# Side-chain swaps in a minibinder for an Anaerolineae ATP-binding protein

Target, an ATP-binding protein from Anaerolineae (possibly one domain): MDKLPITLLTGPAACGKNTIAHIYATRYSPRCAVIDTDVLRWMLRNPHLAPWPNDSTDALAQGQHRLGIKHACMLAKSFLAEHCEVIICDVVGDRHAQRYRDLLLDNDLRIVLLLPTWEETLARLQARPSSVTNAEARLLYDQQSHLTNYDVKMDNTHQPAESIAARLHDLIHQA

Starting binder, 63 residues in three helices: MTEAERQAANKRLFALGRRYAATDDPAEKQAIVDEARPIEIEYFGDPPSDEKLERFMEKLGRQ

A model of the two together, with the target as the first chain:
Amino acid sequence: MDKLPITLLTGPAACGKNTIAHIYATRYSPRCAVIDTDVLRWMLRNPHLAPWPNDSTDALAQGQHRLGIKHACMLAKSFLAEHCEVIICDVVGDRHAQRYRDLLLDNDLRIVLLLPTWEETLARLQARPSSVTNAEARLLYDQQSHLTNYDVKMDNTHQPAESIAARLHDLIHQA
Amino acid sequence: MTEAERQAANKRLFALGRRYAATDDPAEKQAIVDEARPIEIEYFGDPPSDEKLERFMEKLGRQ
């Protein structure tokens, strides 16, 4: 089957999603788009809501999170039509992962969870500027550690992003 | 930090987030940030910036 793959990368803060996606897209794919859903969600300016990737009871925040998923899927299909493989970087709960599957039912979608240890996550947060507090990062880590709706889980503790990008290439093209 | 201690800290942070969302008063918002800072330190020792705490309080208030 000659369908170009779509890969959804999820994981806690500092898991390396964007770095791994860029290495993969520049070194392992002849034509790949990287969709950063944070960029997409920032397009909506007022109100700007930074929804938590869980079962929030705030209907507006839930709706805006769903809107970002819709936009990511629309862009992914547009890139596929232009013969681009796609990586989507988005932090998802199980219901959000299912929404990606539903919207991309006819596509070759794989959901990859990048989950280092908490200790490695904290070390990475302390080594570089971060937009989140340690308490926020721990809450997000715990939510991601309980994610079940994924196809592959990768423990990238103590592994350079290049090694993970190489493993991602093998996963996508040898399955 | 034990799991029980972490859960107690999380409950305090969620309560502060709800108070943060319930006020438009900048002085009350700053007081809430000042209450959150020592709780965050209990987690990991390094205080976050006020900007990070403000964003975190707003996110928690929407839970």
């Amino acid at each position: 089957m000659d369908k170009l793959p779509i890969t959804l990368l999820t994981g806690p803060a500092a898991c390396g999603k964007n770095t791994i996606a860029h290495i993969y897209a520049t070194r392992y794919s002849p034509r790949c788009a990287v969709i950063d859903t944070d960029v997409l969600r920032w397009m909506l300016r007022n109100p700007h809501l930074a929804p938590w990737p869980n079962d929030s009871t705030d209907a507006l925040a839930q709706g805006q999170h769903r809107l970002g998923i819709k936009h990511a899927c629309m862009l992914a299909k547009s890139f596929l039509a232009e013969h681009c493989e796609v990586i989507i970087c988005d932090v998802v709960g199980d219901r959000h992962a299912q929404r990606y599957r539903d919207l991309l039912l006819d596509n070759d979608l794989r959901i990859v969870l990048l989950l280092p240890t908490w200790e490695e996550t904290l070390a990475r947060l302390q080594a570089r500027p971060s937009s989140v507090t340690n308490a926020e990062a721990r809450l997000l880590y715990d939510q991601q550690s309980h994610l079940t709706n994924y196809d592959v889980k990768m423990d990238n503790t103590h592994q350079p992003a290049e090694s993970i990008a190489a493993r991602l290439h093998d996963l996508i093209h040898q399955a | 930090m034990t799991e029980a201690e972490r859960q107690a800290a999380n409950k305090r942070l969620f309560a502060l987030g709800r108070r943060y969302a319930a006020t438009d008063d900048p002085a009350e918002k700053q007081a809430i940030v000042d209450e959150a800072r020592p709780i965050e330190i209990e987690y990991f020792g390094d205080p976050p910036s006020d900007e990070k705490l403000e964003r975190f309080m707003e996110k928690l208030g929407r839970q």

The target site includes a loop region around Trp52, a loop from Ser130 to Thr133, and the helix that follows, carrying Asn134, Ala135, Glu136, Arg138, Leu139 and Asp142. All structures and binding outcomes here are computed, not measured. Each variant is compared with the working design, the best so far.

## Leucine in place of Asn10

Asn10, in the binder's first helix, only grazes the target's Leu139. Can the leucine variant out-bind the starting design?

Result: Yes, it is predicted to, and it becomes the working design. Leucine packs against the target's Ala135 and Leu139, nonpolar neighbours that probably suit it better than an amide. Nearby, the binder's Glu3 gains a salt bridge to Arg138 and its Gln7 a hydrogen bond to Asp142, while a few other contacts lapse.

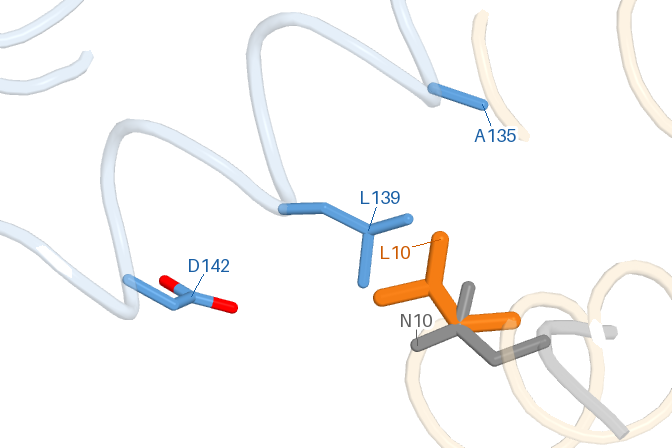
Leucine in place of Asn10 beside Ala135, Leu139 and Asp142, with the old side chain gray, the new one orange and target residues blue. Here and below, any dashes link polar atoms that lie close in one sampled model; the description keeps to bonds found in a majority of the models.

## Threonine in place of Glu3, arginine in place of Glu40

The binder's Glu3 pairs with the target's Arg138. Glu40, in its second helix, hydrogen-bonds to the target's Thr133 and Ala135 backbone. Is predicted binding better with both swaps?

Result: No, far worse, and no reliable bound arrangement emerges. Losing a salt bridge and two hydrogen bonds could explain this, though neither swap is tested alone.

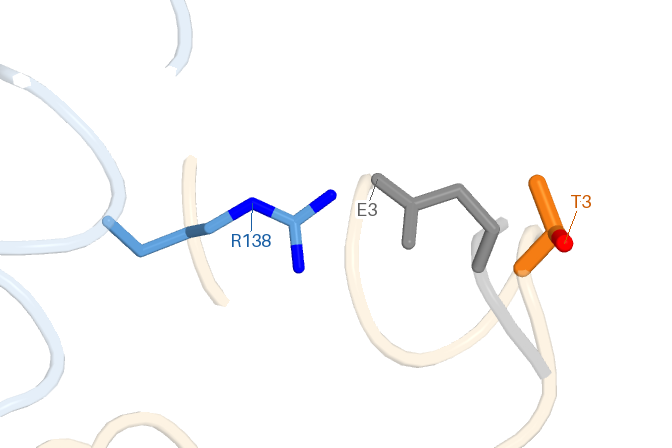
Threonine in place of Glu3 near Arg138, overlaid on the earlier design's pose.

## Phenylalanine in place of Gly45, glutamate in place of Pro48

In the binder's loop after helix two, Gly45 brushes the target's Asn134 and Pro48 rests on its Thr133. How would these swaps change the interaction?

Result: They would greatly weaken predicted binding, leaving the binder's placement uncertain. Glycine permits unusual backbone angles and proline restricts them, so either swap might distort the loop.

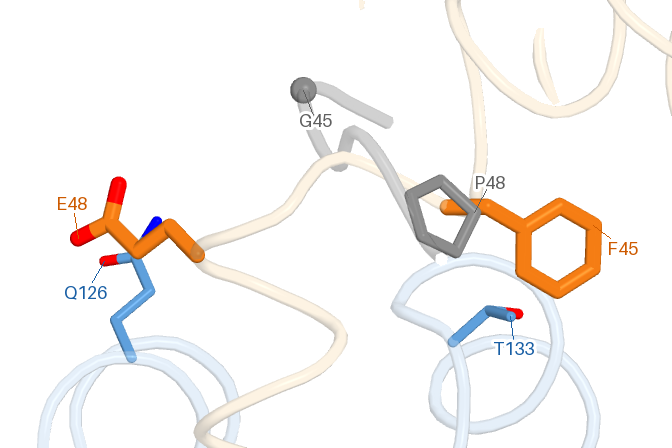
Phenylalanine in place of Gly45 and glutamate in place of Pro48 near Gln126 and Thr133, overlaid on the earlier pose.

## Leucine in place of Arg6, threonine in place of Ser49

The binder's Arg6, in helix one, barely reaches the target's Arg138, and its loop residue Ser49 makes no lasting contact. Does this pair raise, lower or preserve binding?

Result: It raises predicted binding, and both swaps are kept. Neither adds a contact. Removing a positive charge near Arg138 may help, but threonine's share is unknown.

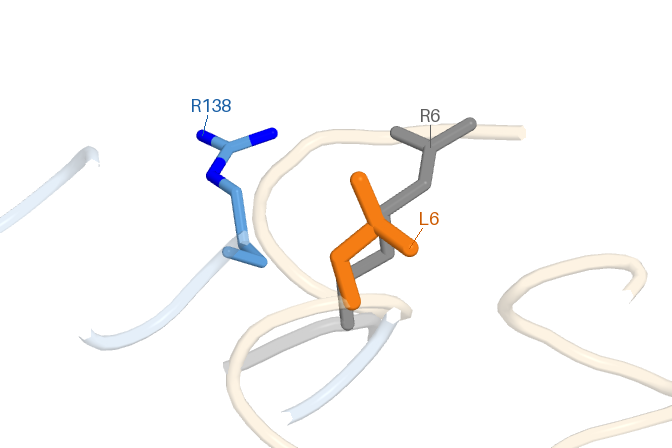
Leucine in place of Arg6 near Arg138.

## Methionine in place of Gln63

Gln63, the binder's last residue, leans on the target's Trp52 and hydrogen-bonds through its backbone to Thr57. Claim: the methionine variant and the working design bind about equally. True or false?

Result: True, as predicted, so glutamine stays. Methionine still covers Trp52, and the binder's Arg62 takes over the backbone bond to Thr57, an apparently even trade.

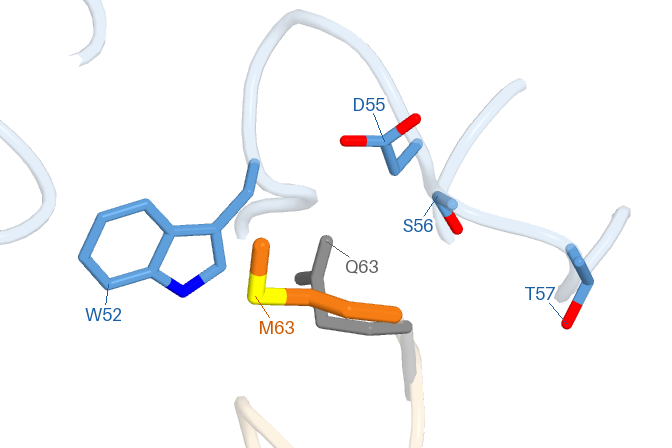
Methionine in place of Gln63 near Trp52, Ser56 and Thr57.

## Alanine in place of Pro38

Pro38 sits in the binder's second helix without steady target contact. Can the alanine variant out-bind the working design?

Result: Yes, by prediction it can, and alanine is carried forward. It makes no steady contact either. Proline interrupts helical hydrogen bonding, so alanine may steady the helix that presents the binder's Glu40 and Phe44.

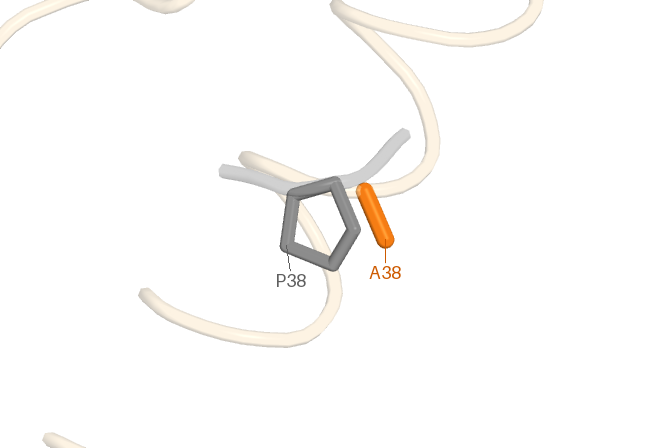
Alanine in place of Pro38, with no target residue close enough to draw.

## Asparagine in place of Pro47, leucine in place of Phe56

The binder's loop residue Pro47 has no regular target partner. Phe56, in its third helix, packs against the target's Ala135, Glu136 and Leu139. Is predicted binding better with these swaps?

Result: Yes, better, and both join the working design. Asparagine adds no contact and leucine keeps only Glu136, so the contacts do not explain the gain, and neither swap can be credited alone.

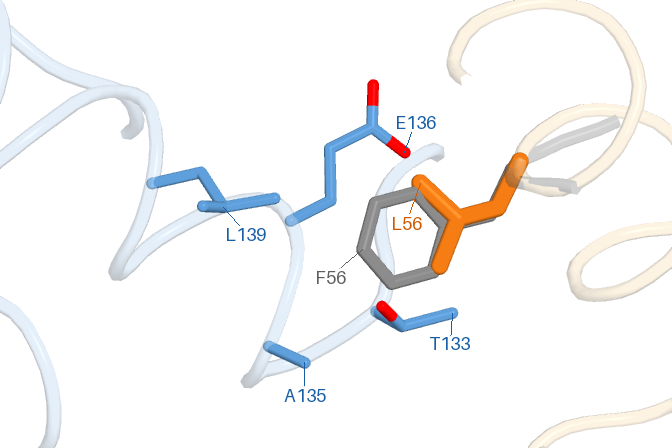
Leucine in place of Phe56 near Ala135, Glu136 and Leu139.

## Phenylalanine in place of Gln63

The binder's Gln63 still meets the target's Trp52 and Thr57. How would an aromatic ring here change the interaction?

Result: It likely wouldn't change predicted binding, and glutamine remains. The ring keeps both contacts and also reaches the target's Asn54 and Ser56. Extra contact may count for little at a chain end, which is often mobile.

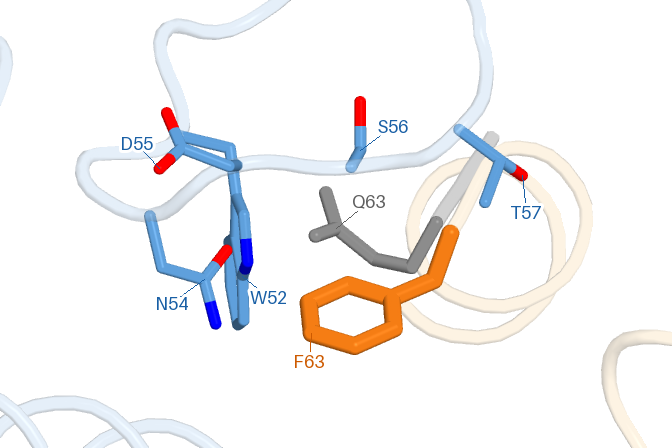
Phenylalanine in place of Gln63 near Trp52, Asn54, Ser56 and Thr57.

## Tyrosine in place of Phe44

Phe44, in the binder's second helix, packs against the target's Asn134, Ala135 and Arg138, and its backbone hydrogen-bonds to Asn134. Does tyrosine raise, lower or preserve binding?

Result: It preserves predicted binding, and phenylalanine stays. Tyrosine makes the same contacts, suggesting that its hydroxyl fits but adds little.

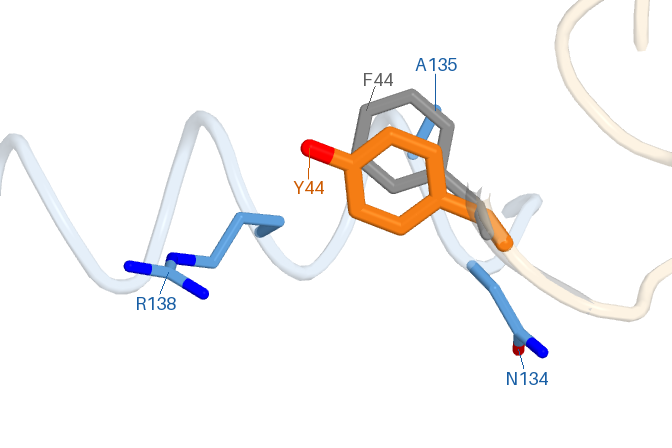
Tyrosine in place of Phe44 beside Asn134, Ala135 and Arg138.

## Alanine in place of Arg55

Arg55, in the binder's third helix, skims the target's Ser131. Claim: the alanine variant and the working design bind about equally. True or false?

Result: True, the predictions are about equal, and arginine remains. Alanine loses the contact, which was probably too marginal to matter.

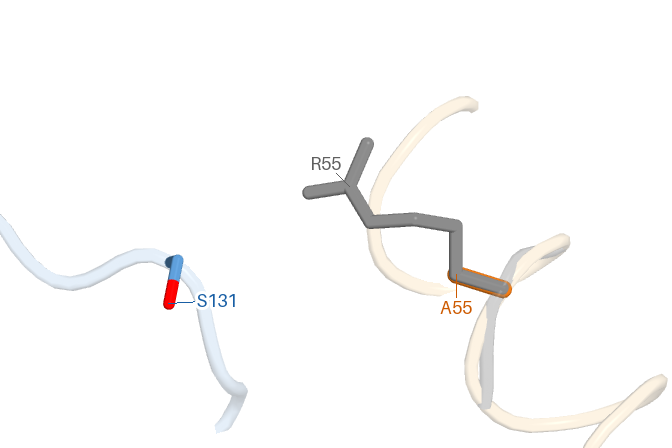
Alanine in place of Arg55 near Ser131.

## Leucine in place of Lys59

Lys59, in the binder's third helix, lies against the target's Ala50 and Trp52 and forms a salt bridge with Glu136. Can the leucine variant out-bind the working design?

Result: No, it is predicted to tie, so lysine stays. Leucine packs against Trp52 and Glu136, perhaps making up for the lost charge pair.

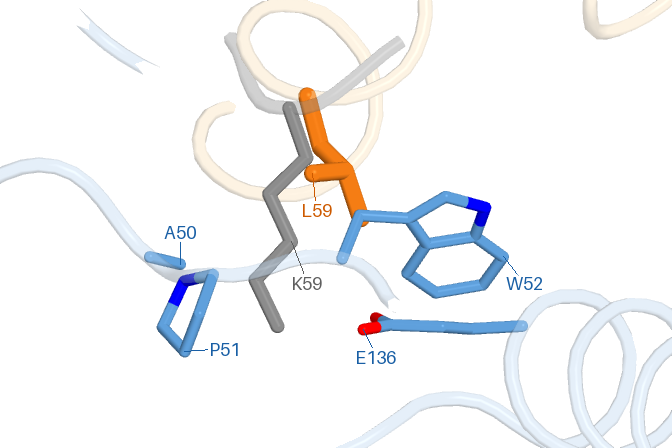
Leucine in place of Lys59 near Ala50, Trp52 and Glu136.

## Glutamine in place of Leu6

The binder's Leu6 makes only glancing contact with the target's Arg138. Is predicted binding better with glutamine?

Result: No, about the same, and leucine remains. Glutamine hydrogen-bonds to Arg138, but such a bond may gain little over bonding to water.

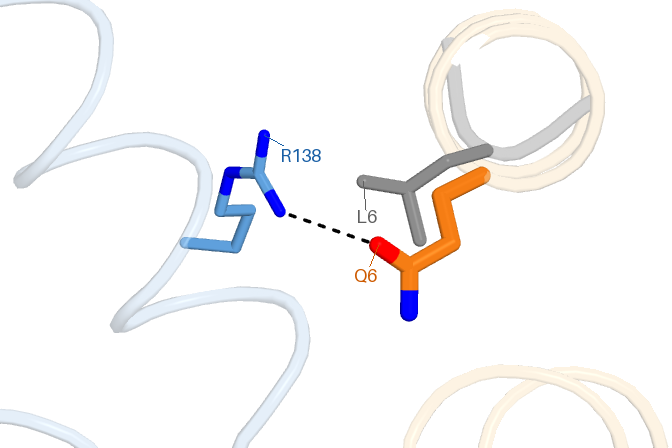
Glutamine in place of Leu6 near Arg138.

## Isoleucine in place of Phe44

The binder's Phe44 lies across the target's Asn134, Ala135 and Arg138. How would isoleucine change the interaction?

Result: It would sharply weaken predicted binding. Isoleucine keeps the packing on Asn134 and Ala135 but loses Arg138 and the backbone bond to Asn134. Since tyrosine is tolerated, this spot probably needs a ring's reach and flat face.

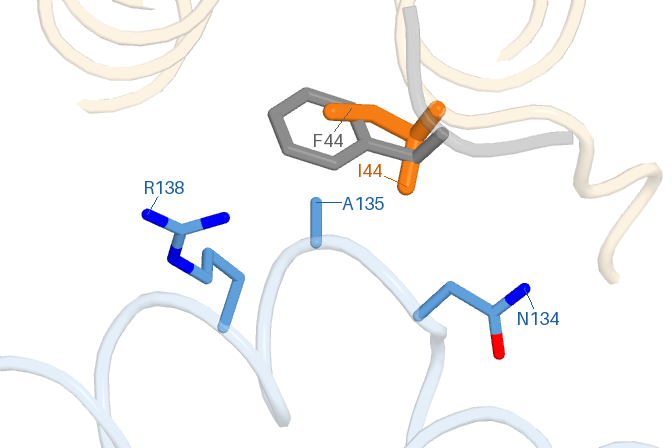
Isoleucine in place of Phe44 beside Asn134, Ala135 and Arg138.

## Isoleucine in place of Leu6, leucine in place of Lys52

The binder's Leu6 grazes the target's Arg138. Lys52, in its third helix, touches the target's Ser131 and hydrogen-bonds to the Ser130 backbone. Does this pair raise, lower or preserve binding?

Result: It preserves predicted binding and is not adopted. Isoleucine packs against Arg138, while leucine keeps Ser131 but loses the hydrogen bond. The effects may be small or may cancel.

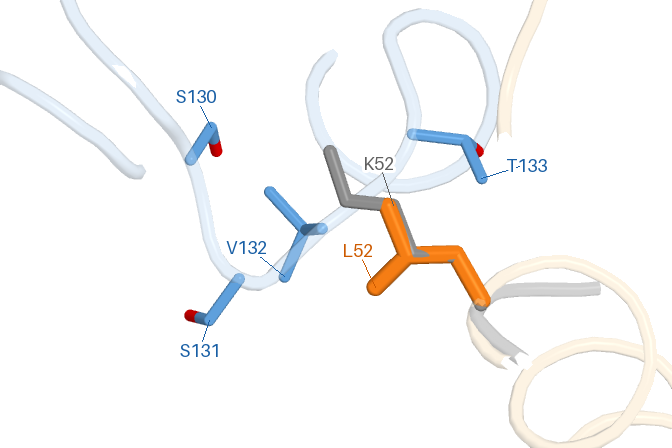
Leucine in place of Lys52 near Ser130, Ser131 and Thr133.

## Tyrosine in place of Glu40

The binder's Glu40 nestles against the target's Thr133 and Ala135, hydrogen-bonding to both. Claim: the tyrosine variant and the working design bind about equally. True or false?

Result: False; predicted binding is far worse, with no dependable docking. A carboxylate suits the exposed backbone NH groups where a target helix begins, and a bulky ring probably cannot substitute. Glu40's loss alone could therefore account for the earlier arginine variant too.

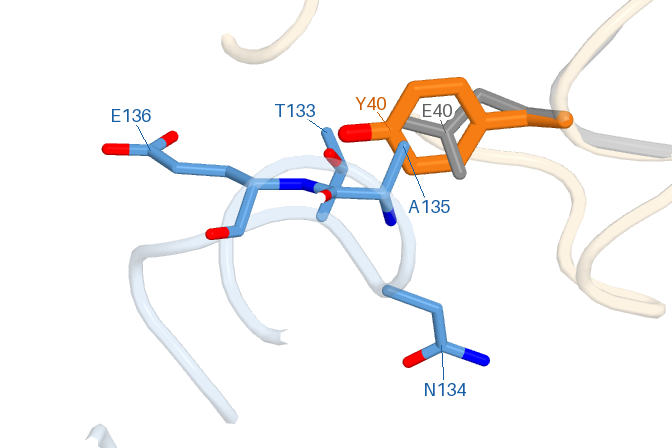
Tyrosine in place of Glu40 near Thr133, Asn134 and Ala135, overlaid on the earlier pose.

## Tyrosine in place of both Leu10 and Asp46

The binder's Leu10 packs against the target's Ala135 and Leu139. Its loop residue Asp46 touches the target's Asn134 and hydrogen-bonds to that residue's backbone. Can this variant out-bind the working design?

Result: No, it is predicted to fall far short. Tyr10 keeps Leu139 and bonds to Asp142 but leaves Ala135, while Tyr46 packs against Thr133 and Asn134 without the hydrogen bond. The binder's Glu3 and Gln7 also lose their partners. Either ring may be too bulky.

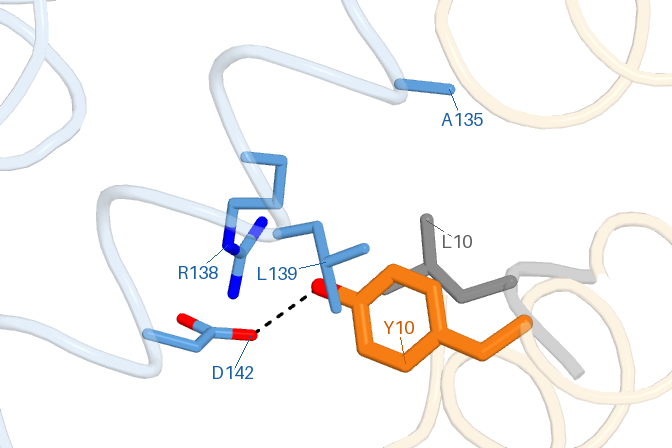
Tyrosine in place of Leu10 near Ala135, Arg138, Leu139 and Asp142.

## What this target wants

The best design carries Leu6, Leu10, Ala38, Asn47, Thr49 and Leu56. It is predicted to bind far better than the start, with a confidently modelled interface.

Final binder: MTEAELQAALKRLFALGRRYAATDDPAEKQAIVDEARAIEIEYFGDNPTDEKLERLMEKLGRQ

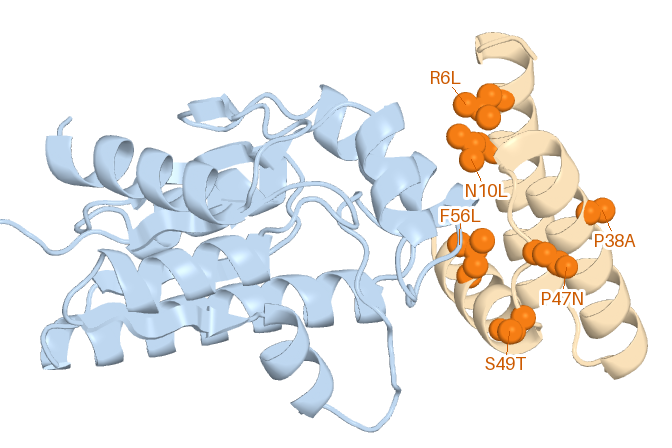
The final complex, with the target pale blue, the binder pale orange and changed side chains as orange spheres.

The predictions favor a close fit around the target's Thr133 to Leu139. On the binder, that means glutamate at 40, an aromatic ring at 44 and leucine at 10, with Phe14 also meeting Leu139. Asp46 and the Glu3 salt bridge seem worth keeping, though they are only changed alongside other swaps.

Alanine is favored over proline at binder position 38. Position 6 accepts several uncharged residues, and 55, 59 and 63 tolerate the swaps tried. The predictions argue against replacing Glu40, putting isoleucine at 44, changing Gly45 and Pro48 together, or adding tyrosines at both 10 and 46.